The target is the ATP synthase epsilon chain from Aliarcobacter butzleri: MDTIKLSIVTPNGEIFNDDVKTVTLPGKEGEFGVLPGHSSLVSSLTVGVIVIEKVDSTEAVAINWGHVKVDEKSVDVLADGAIALTAGKDSEIAKNIEAAKELVNSVKDSNISVAAVEAKINSFA

The starting binder is a nanobody, numbered sequentially along its chain: QVQLQESGGGLVQPGGSLRLSCAASGTGSRLNAMGWYRQAPGKERELVASINVRGKLDYAESVEGRFTISRDNVKNTLYLQMNSLKPEDTAMYYCRDEIFDSWGQGTQVTVSS

Predicted starting complex, target first:
């Protein structure tokens, strides 16, 4: 088994639901990666970019904060706000890049470098 | 994560050309957002050229028109074609994975008459 099920949801709906090879998450104590068969954990997520590796593509979702539950077969993210950076047509992607920058810049009580998060967002622009 | 190895540096006369390569390997070694940086002695490391996930290119003003970044996802290799080289291009050149913030060990380019 070389994939793990990733779900990213917000109070307003589902942002991502698919099998992925790996996912990198912005944990409060630093970025961490999850591969299939990862031990169980629960963690808080800070402002940042969830980086998703699929077989033939790299996708990304910007979040302002959230929580994650990891099991051997699944990763379940609940985010307060989330913007998919790589979904849709080119014109939709450009709008989502700007929305993601607004989302991450709205985080007022963070020691995280917004410039570093924006740089990662721009890698998908 | 991605392991990066640069090659293709060397000594070249002003006006000459070099092609740098950066081979990527490791788990999840897909080339997406990549960059070439350089560092001359006593100076800070600076961006030379980058290519993002969607293929958008960015060049430092000092190299625009002379350098070309490209990537080959079949060979998992990033390239920097450097033409019309000048002594001020002398530096250690590094490739970087912009998503995972991984760096190679560098390759020296020296432009001298």
């Amino acid at each position: 088994m070389d994939t793990i099920k990733l779900s990213i949801v917000t109070p307003n709906g589902e942002i991502f639901n698919d099998d992925v090879k790996t996912v990198t998450l912005p944990g409060k104590e630093g970025e961490f990666g999850v591969l299939p068969g990862h031990s169980s954990l629960v963690s808080s997520l800070t402002v940042g970019v969830i980086v998703i590796e699929k077989v033939d593509s790299t996708e990304a979702v910007a979040i302002n904060w959230g929580h994650v539950k990891v099991d051997e077969k699944s990763v379940d993210v609940l985010a307060d706000g989330a913007i998919a950076l790589t979904a849709g047509k080119d014109s939709e992607i450009a709008k989502n890049i700007e929305a993601a920058k607004e989302l991450v810049n709205s985080v007022k009580d963070s020691n995280i470098s917004v410039a570093a998060v924006e740089a990662k967002i721009n890698s998908f622009a | 994560q991605v392991q990066l190895q640069e090659s293709g540096g060397g000594l070249v006369q002003p006006g000459g050309s070099l092609r740098l390569s950066c081979a990527a390997s490791g788990t999840g070694s897909r080339l997406n957002a990549m960059g070439w940086y350089r560092q001359a002695p006593g100076k800070e490391r600076e961006l030379v050229a980058s290519i993002n996930v969607r293929g958008k290119l960015d060049y430092a003003e000092s190299v625009e028109g002379r350098f070309t970044i490209s990537r080959d996802n079949v060979k998992n290799t990033l390239y920097l074609q450097m033409n019309s080289l000048k002594p001020e291009d002398t530096a250690m050149y590094y490739c970087r994975d912009e998503i995972f913030d991984s760096w190679g060990q560098g390759t020296q380019v020296t432009v001298s008459s």

All structures and outcomes here were computed, and none was measured in an experiment.

## Design 1: positions 52, 53 and 99

The binder mutations N52->L, V53->I and I99->D were predicted to diminish binding sharply relative to the starting design. In CDR2, N52 had hydrogen-bonded to the backbone of target A125, and V53 to that of S123. In CDR3, I99 had rested against target V51 and F124. The variant could not be placed reliably, but leucine cannot form a side-chain hydrogen bond, and aspartate probably suited the nonpolar patch poorly.

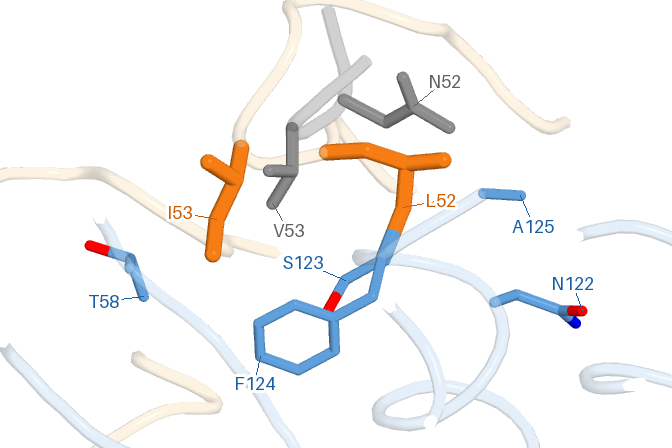
N52->L and V53->I near target S123, F124 and A125, with old side chains gray, new ones orange and target residues blue. The close-ups each come from a single predicted structure, whose polar contacts are dashed; the text goes by what most predictions agree on, which may be fewer bonds.

## Design 2: positions 32 and 53

Pairing N32->S with V53->W was predicted to diminish binding greatly. N32, in CDR1, had hydrogen-bonded to target T58, while V53 lay against target S123 and F124. No dependable binding pose emerged. Serine may have been too short, or tryptophan too bulky, and the starting design remained the current lead.

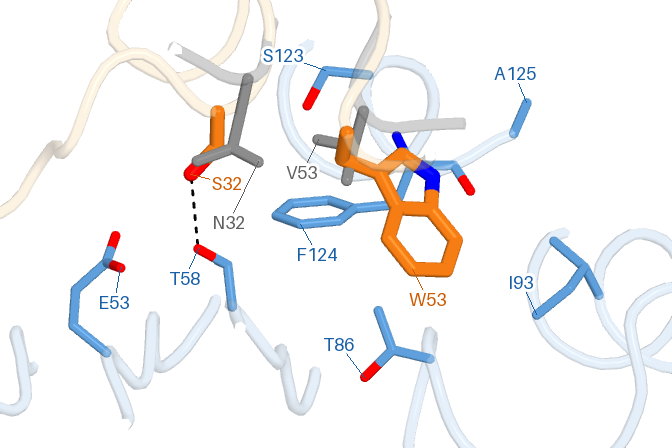
V53->W and N32->S with target T58, T86, S123 and F124.

## Design 3: positions 52, 53 and 100

Together, N52->H, V53->Y and F100->R were predicted to boost binding substantially. Y53 kept valine's backbone bond to target S123, while also reaching T86 and hydrogen-bonding to the T58 backbone. R100 exchanged a nonpolar contact with target V51 for a salt bridge to E53 and a hydrogen bond to T58. H52 bonded to the backbone of target N122 instead of A125.

Binder R54 also shifted, giving up a salt bridge with target D90 for bonds to the L85 and F124 backbones. The added polar contacts plausibly explained the gain, though no single mutation could be credited. This design became the current lead.

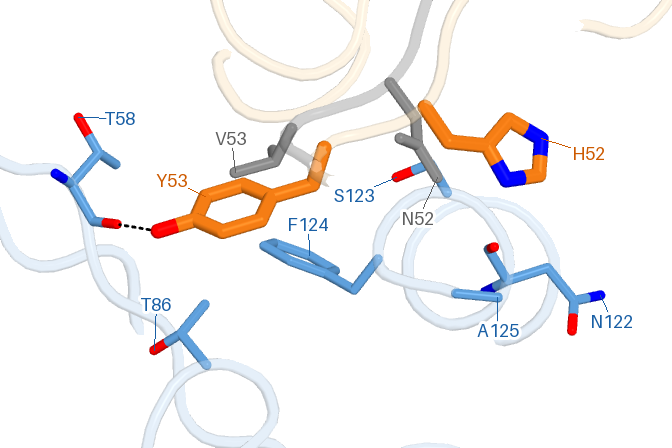
V53->Y and N52->H among target T58, T86, N122, S123 and F124.

## Design 4: positions 32, 52 and 101

A steep drop in binding was predicted for N32->R, H52->P and D101->Q, which yielded no trustworthy pose. In the current lead, these residues had bonded to target T58, N122 and K120, respectively. Glutamine removed an unfavorable approach to target E31, but also the charge needed for the K120 salt bridge. Proline may have distorted CDR2 as well.

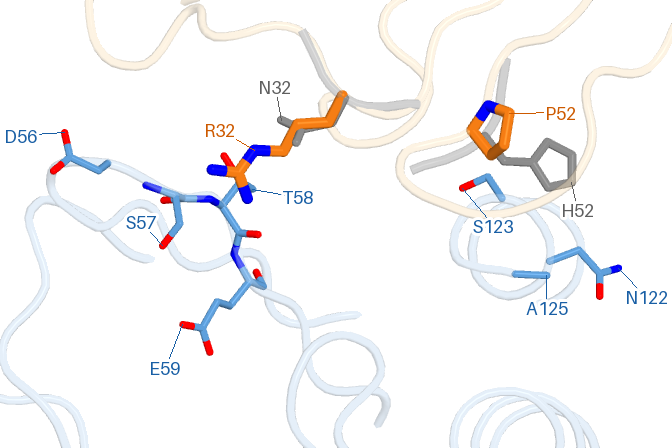
N32->R and H52->P laid onto the current lead's pose, near target T58, N122 and S123.

## Design 5: positions 27 and 52

T27->R with H52->T was predicted to boost binding. T27, in CDR1, had made no lasting contact, whereas the long arginine reached target L35. T52 stayed against target S123 and bonded to the backbone of A125 instead of N122, and binder R54 gained a backbone bond to A125. The smaller threonine may have let CDR2 settle against the target's C-terminus. Both mutations were carried forward in the current lead.

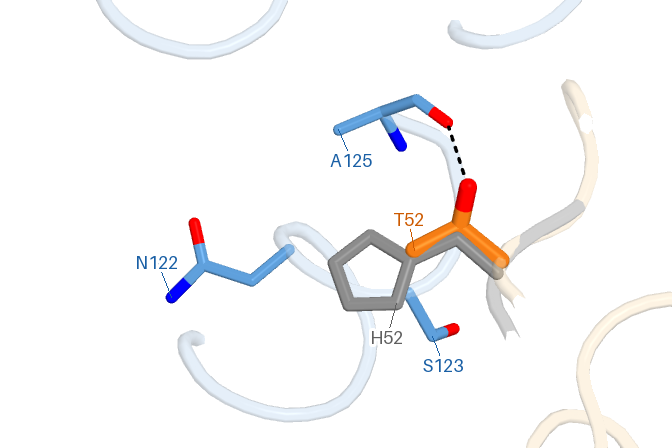
H52->T beside target N122, S123 and A125.

## Design 6: positions 30, 98 and 99

The combination of R30->P, E98->D and I99->Y was predicted to diminish binding severely. Binder positions 30 and 98 had little contact before or after. Y99 still met target V51 and F124, but leaned against K120 without isoleucine's backbone bond to it. Binder R27 lost target L35, and N32 and R100 lost their bonds to target T58, suggesting that the proline or the larger ring had displaced the loops.

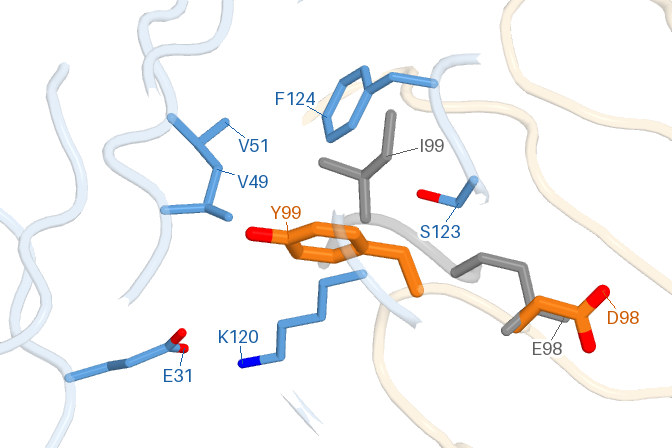
I99->Y and E98->D near target V51, K120, S123 and F124.

## Design 7: positions 53 and 54

With Y53->I and R54->L, binding was predicted to diminish drastically, and no convincing complex formed. Y53 had bridged target T58, T86 and F124. R54 had bonded to the backbones of target L85, T86, F124 and A125 while lying against I93. Purely aliphatic replacements offered no side-chain hydrogen bonds, which probably undermined CDR2's hold.

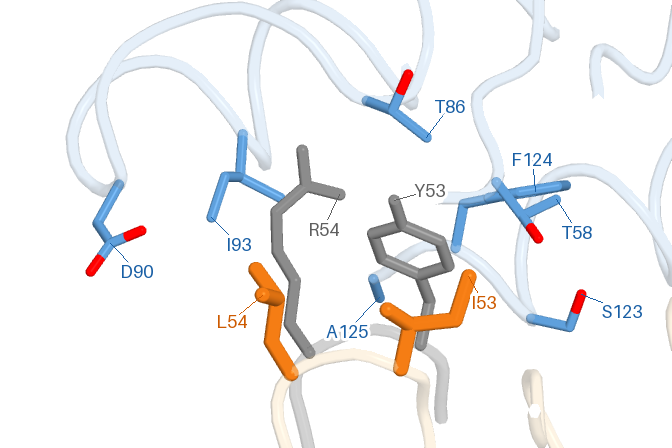
R54->L and Y53->I laid onto the current lead's pose, with target T58, T86, I93 and F124.

## Design 8: positions 32 and 53

N32->V and Y53->F were predicted to diminish binding. F53 preserved the contacts with target T86, S123 and F124 but, lacking a hydroxyl, lost the bond to the T58 backbone. V32 touched target T58 without bonding to it, and binder R100 lost its T58 bond too. This part of the target appeared to want polar partners, although the two mutations were not separated.

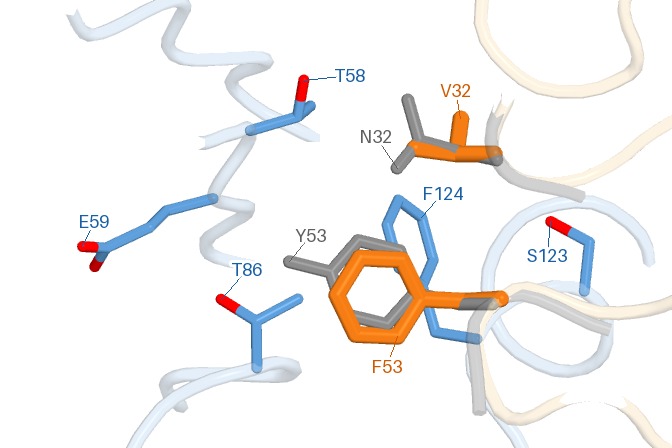
Y53->F and N32->V around target T58, T86 and F124.

## Design 9: positions 52, 99 and 100

Introducing T52->N, I99->E and R100->K was predicted to diminish binding heavily, leaving the pose uncertain. Asparagine had already been tolerated at binder position 52, so suspicion fell on CDR3. Glutamate brought charge to the position facing nonpolar target V51 and F124. Lysine kept the positive charge but may not have bridged target E53 and T58 as arginine's branched tip had.

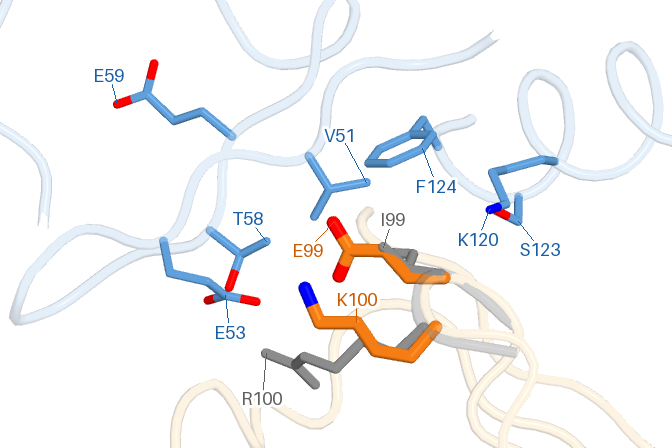
I99->E and R100->K laid onto the current lead's pose, near target V51, E53, T58 and F124.

## Design 10: positions 28 and 32

The CDR1 mutations G28->D and N32->D were predicted to boost binding. Where glycine had made no stable contact, D28 formed a salt bridge with target K21. Neighboring R27 gained hydrogen bonds to target K21 and T22, and D32 retained the bond to target T58. Both aspartates sat near the like charge of target E53, a cost the new bonds apparently outweighed. This design became the current lead.

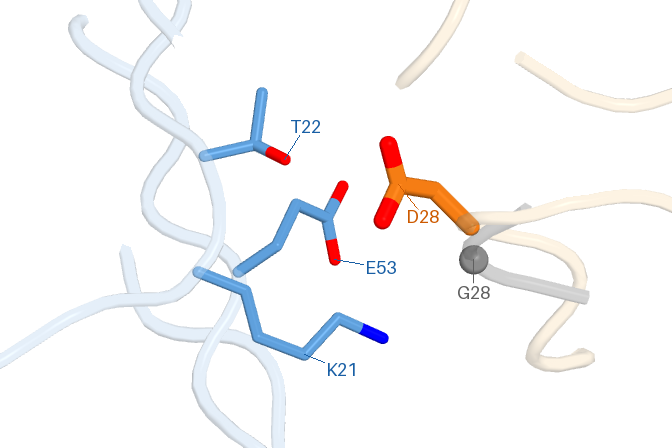
G28->D beside target K21, T22 and E53.

## Design 11: positions 33 and 52

Binding was predicted to diminish with A33->N and T52->H. In CDR1, A33 had simply touched target S123, whereas N33 hydrogen-bonded to it and reached F124. H52 added a bond to the target N122 backbone. However, binder R30 lost its bond to the target V55 backbone and its contact with D56. The local gains did not explain the outcome, but the larger side chains may have shifted CDR1.

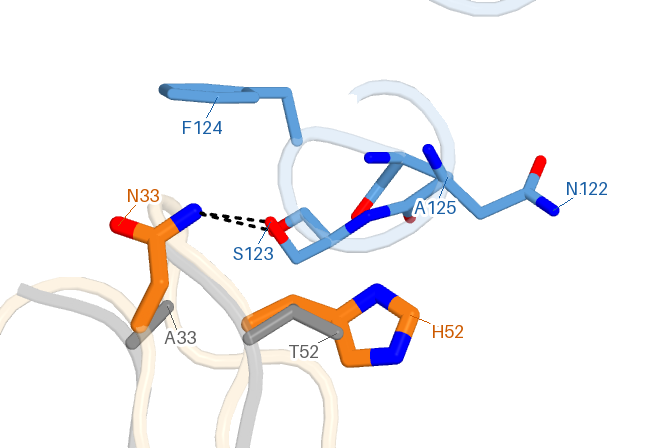
T52->H and A33->N along target N122, S123, F124 and A125.

## Design 12: positions 52 and 100

For T52->N with R100->L, the prediction was greatly diminished binding. N52 reproduced threonine's contacts with target S123 and A125. L100 only grazed target V51 and E53, without arginine's salt bridge or T58 bond, and binder D28 lost its salt bridge to target K21. Removing the arginine was the likelier cause.

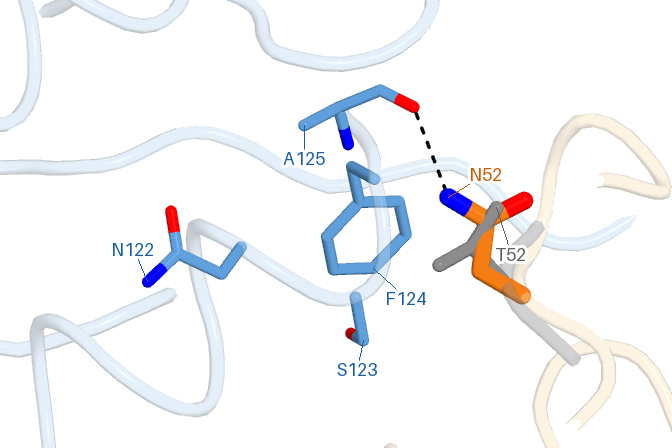
T52->N next to target S123, F124 and A125.

## Design 13: positions 27, 54 and 98

R27->K, R54->S and E98->F were jointly predicted to diminish binding by a wide margin. K27 lost the bonds to target K21 and T22 and scarcely reached L35. The short S54 bonded to the target A125 backbone but no longer met L85, I93 or F124. New contacts from binder F98 to target S123, and from binder K56 to target A125, apparently could not replace those of the arginines.

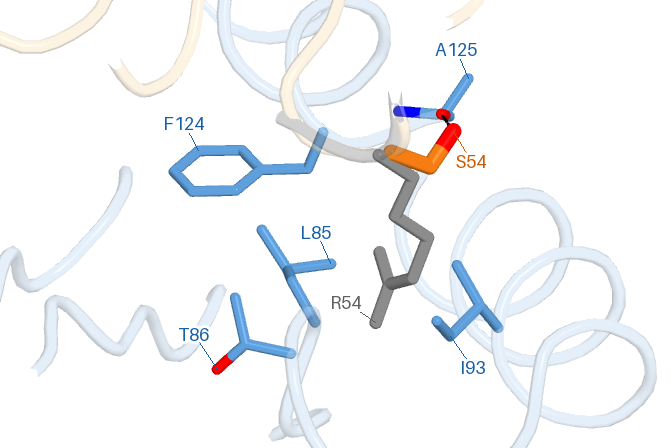
R54->S with target L85, I93, F124 and A125.

## Design 14: positions 53 and 54

Combining Y53->I with R54->D was predicted to diminish binding strongly, and no credible pose was found. Isoleucine lacked the ring and hydroxyl that had engaged target T86 and T58. Aspartate was short and negative, probably a poor partner for the backbone oxygens around target L85 and F124. Because design 7 shared Y53->I, neither result isolated position 54.

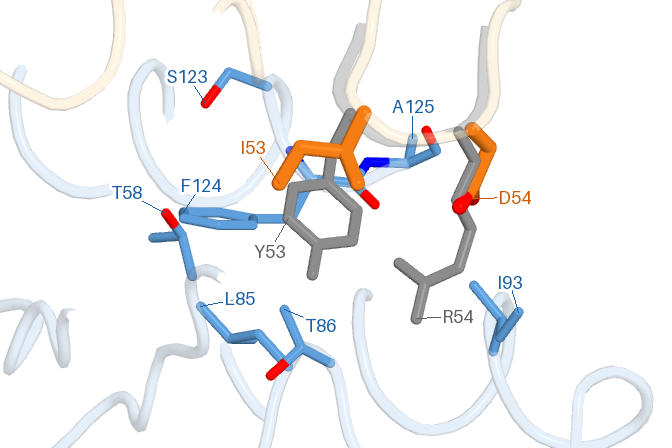
R54->D and Y53->I laid onto the current lead's pose, among target T58, L85, I93 and F124.

## Design 15: positions 28 and 98

D28->W and E98->G were predicted to diminish binding. W28 spread across target K21, T22, L35 and E53, but the K21 salt bridge disappeared, along with binder R27's bonds to target K21 and T22. Binder position 98 remained marginal. Broader contact seemed a poor exchange for this polar network.

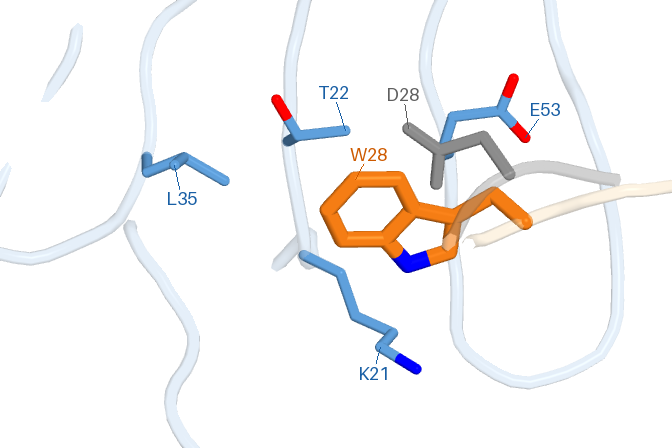
D28->W against target K21, T22, L35 and E53.

## Design 16: positions 28, 52 and 100

Diminished binding was predicted for D28->S, T52->L and R100->Y. S28 lost the salt bridge to target K21, and binder R27's hydrogen bonds vanished again. L52 touched target A125 without bonding to it. Y100 lay against target V51 and hydrogen-bonded to E53, perhaps partly making up for arginine's lost salt bridge and T58 bond.

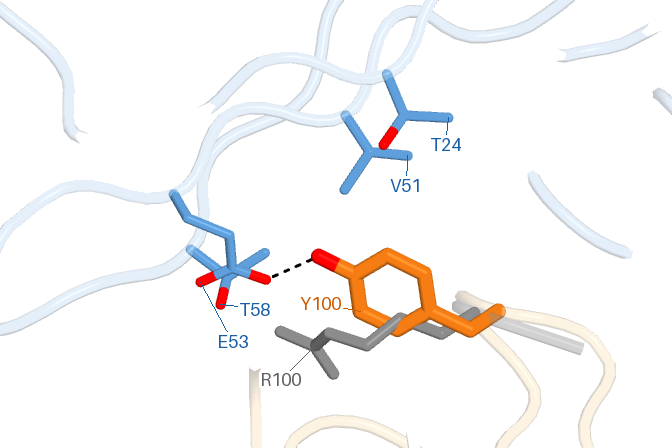
R100->Y near target V51, E53 and T58.

## Design 17: positions 28, 53 and 100

The mutations D28->G, Y53->M and R100->F were predicted to diminish binding markedly. G28 left the interface, and binder R27 lost its bonds to target K21 and T22. M53 kept the backbone bond to target S123 but lost the T58 bond and T86 contact. F100 touched target V51 and E53 without any polar bond. Binder R54 regained its salt bridge to target D90, which apparently could not offset losses in all three loops.

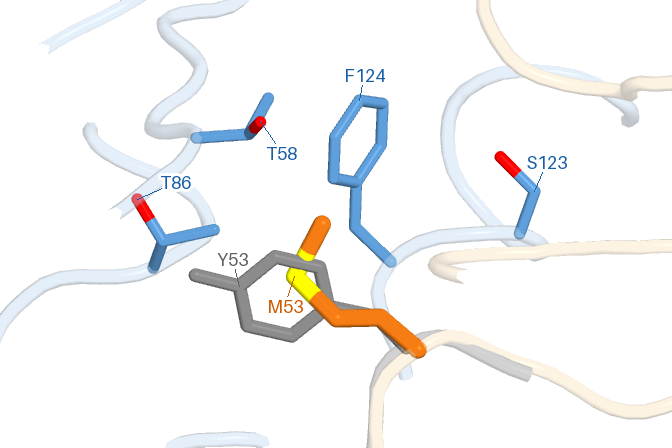
Y53->M among target T58, T86, S123 and F124.

## Design 18: positions 52 and 99

T52->S with I99->T was predicted to leave binding essentially unchanged. S52 kept the bond to the target A125 backbone but lost contact with S123. T99 retained target V51 and the backbone bond to K120, but no longer reached F124. Like-charge approaches from binder R30 to target K21, and from binder D32 to target E53, also disappeared, perhaps balancing the losses. The current lead was retained.

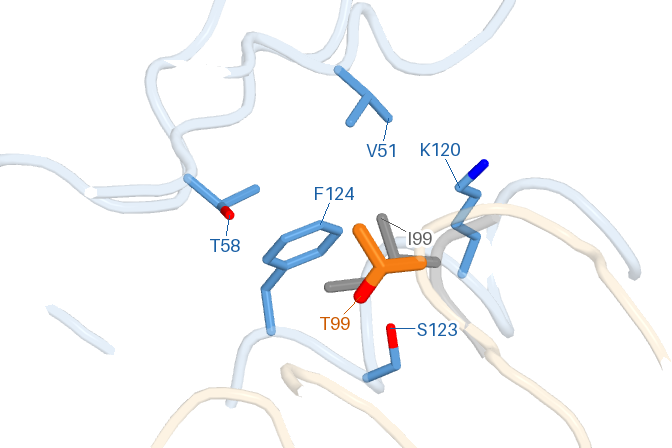
I99->T near target V51, K120 and F124.

## What the target wanted

Design 10 was the best overall, predicted to bind far better than the start through a confidently modelled interface. It carried T27->R, G28->D, N32->D, N52->T, V53->Y and F100->R.

Its sequence was: QVQLQESGGGLVQPGGSLRLSCAASGRDSRLDAMGWYRQAPGKERELVASITYRGKLDYAESVEGRFTISRDNVKNTLYLQMNSLKPEDTAMYYCRDEIRDSWGQGTQVTVSS

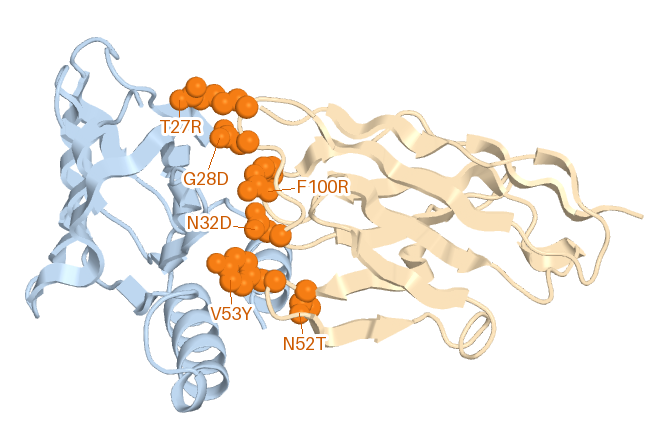
The whole final complex, with the target pale blue, the binder pale orange and side chains that differ from the start as orange spheres.

In CDR2, the predictions favored binder Y53, an aromatic with a hydroxyl for the target T58 backbone, and R54, a long hydrogen-bond donor reaching the target L85 and F124 backbones. Position 52 did best with a small polar residue bonding to target A125.

In CDR1, they favored binder R27 and D28 as a pair facing target K21 and T22, and a polar residue at 32 for target T58. Binder R30 also engaged target E53 and the K54 to T58 stretch in the final model. In CDR3, they favored a compact, uncharged residue at 99 against target V51, arginine at 100 for target E53 and T58, and retaining D101 opposite target K120.

The predictions argued against acidic residues at binder position 99, prolines at 30 or 52, replacing the arginines, and trading hydrogen bonds or salt bridges for nonpolar bulk. Because every design combined mutations, these preferences remained inferences.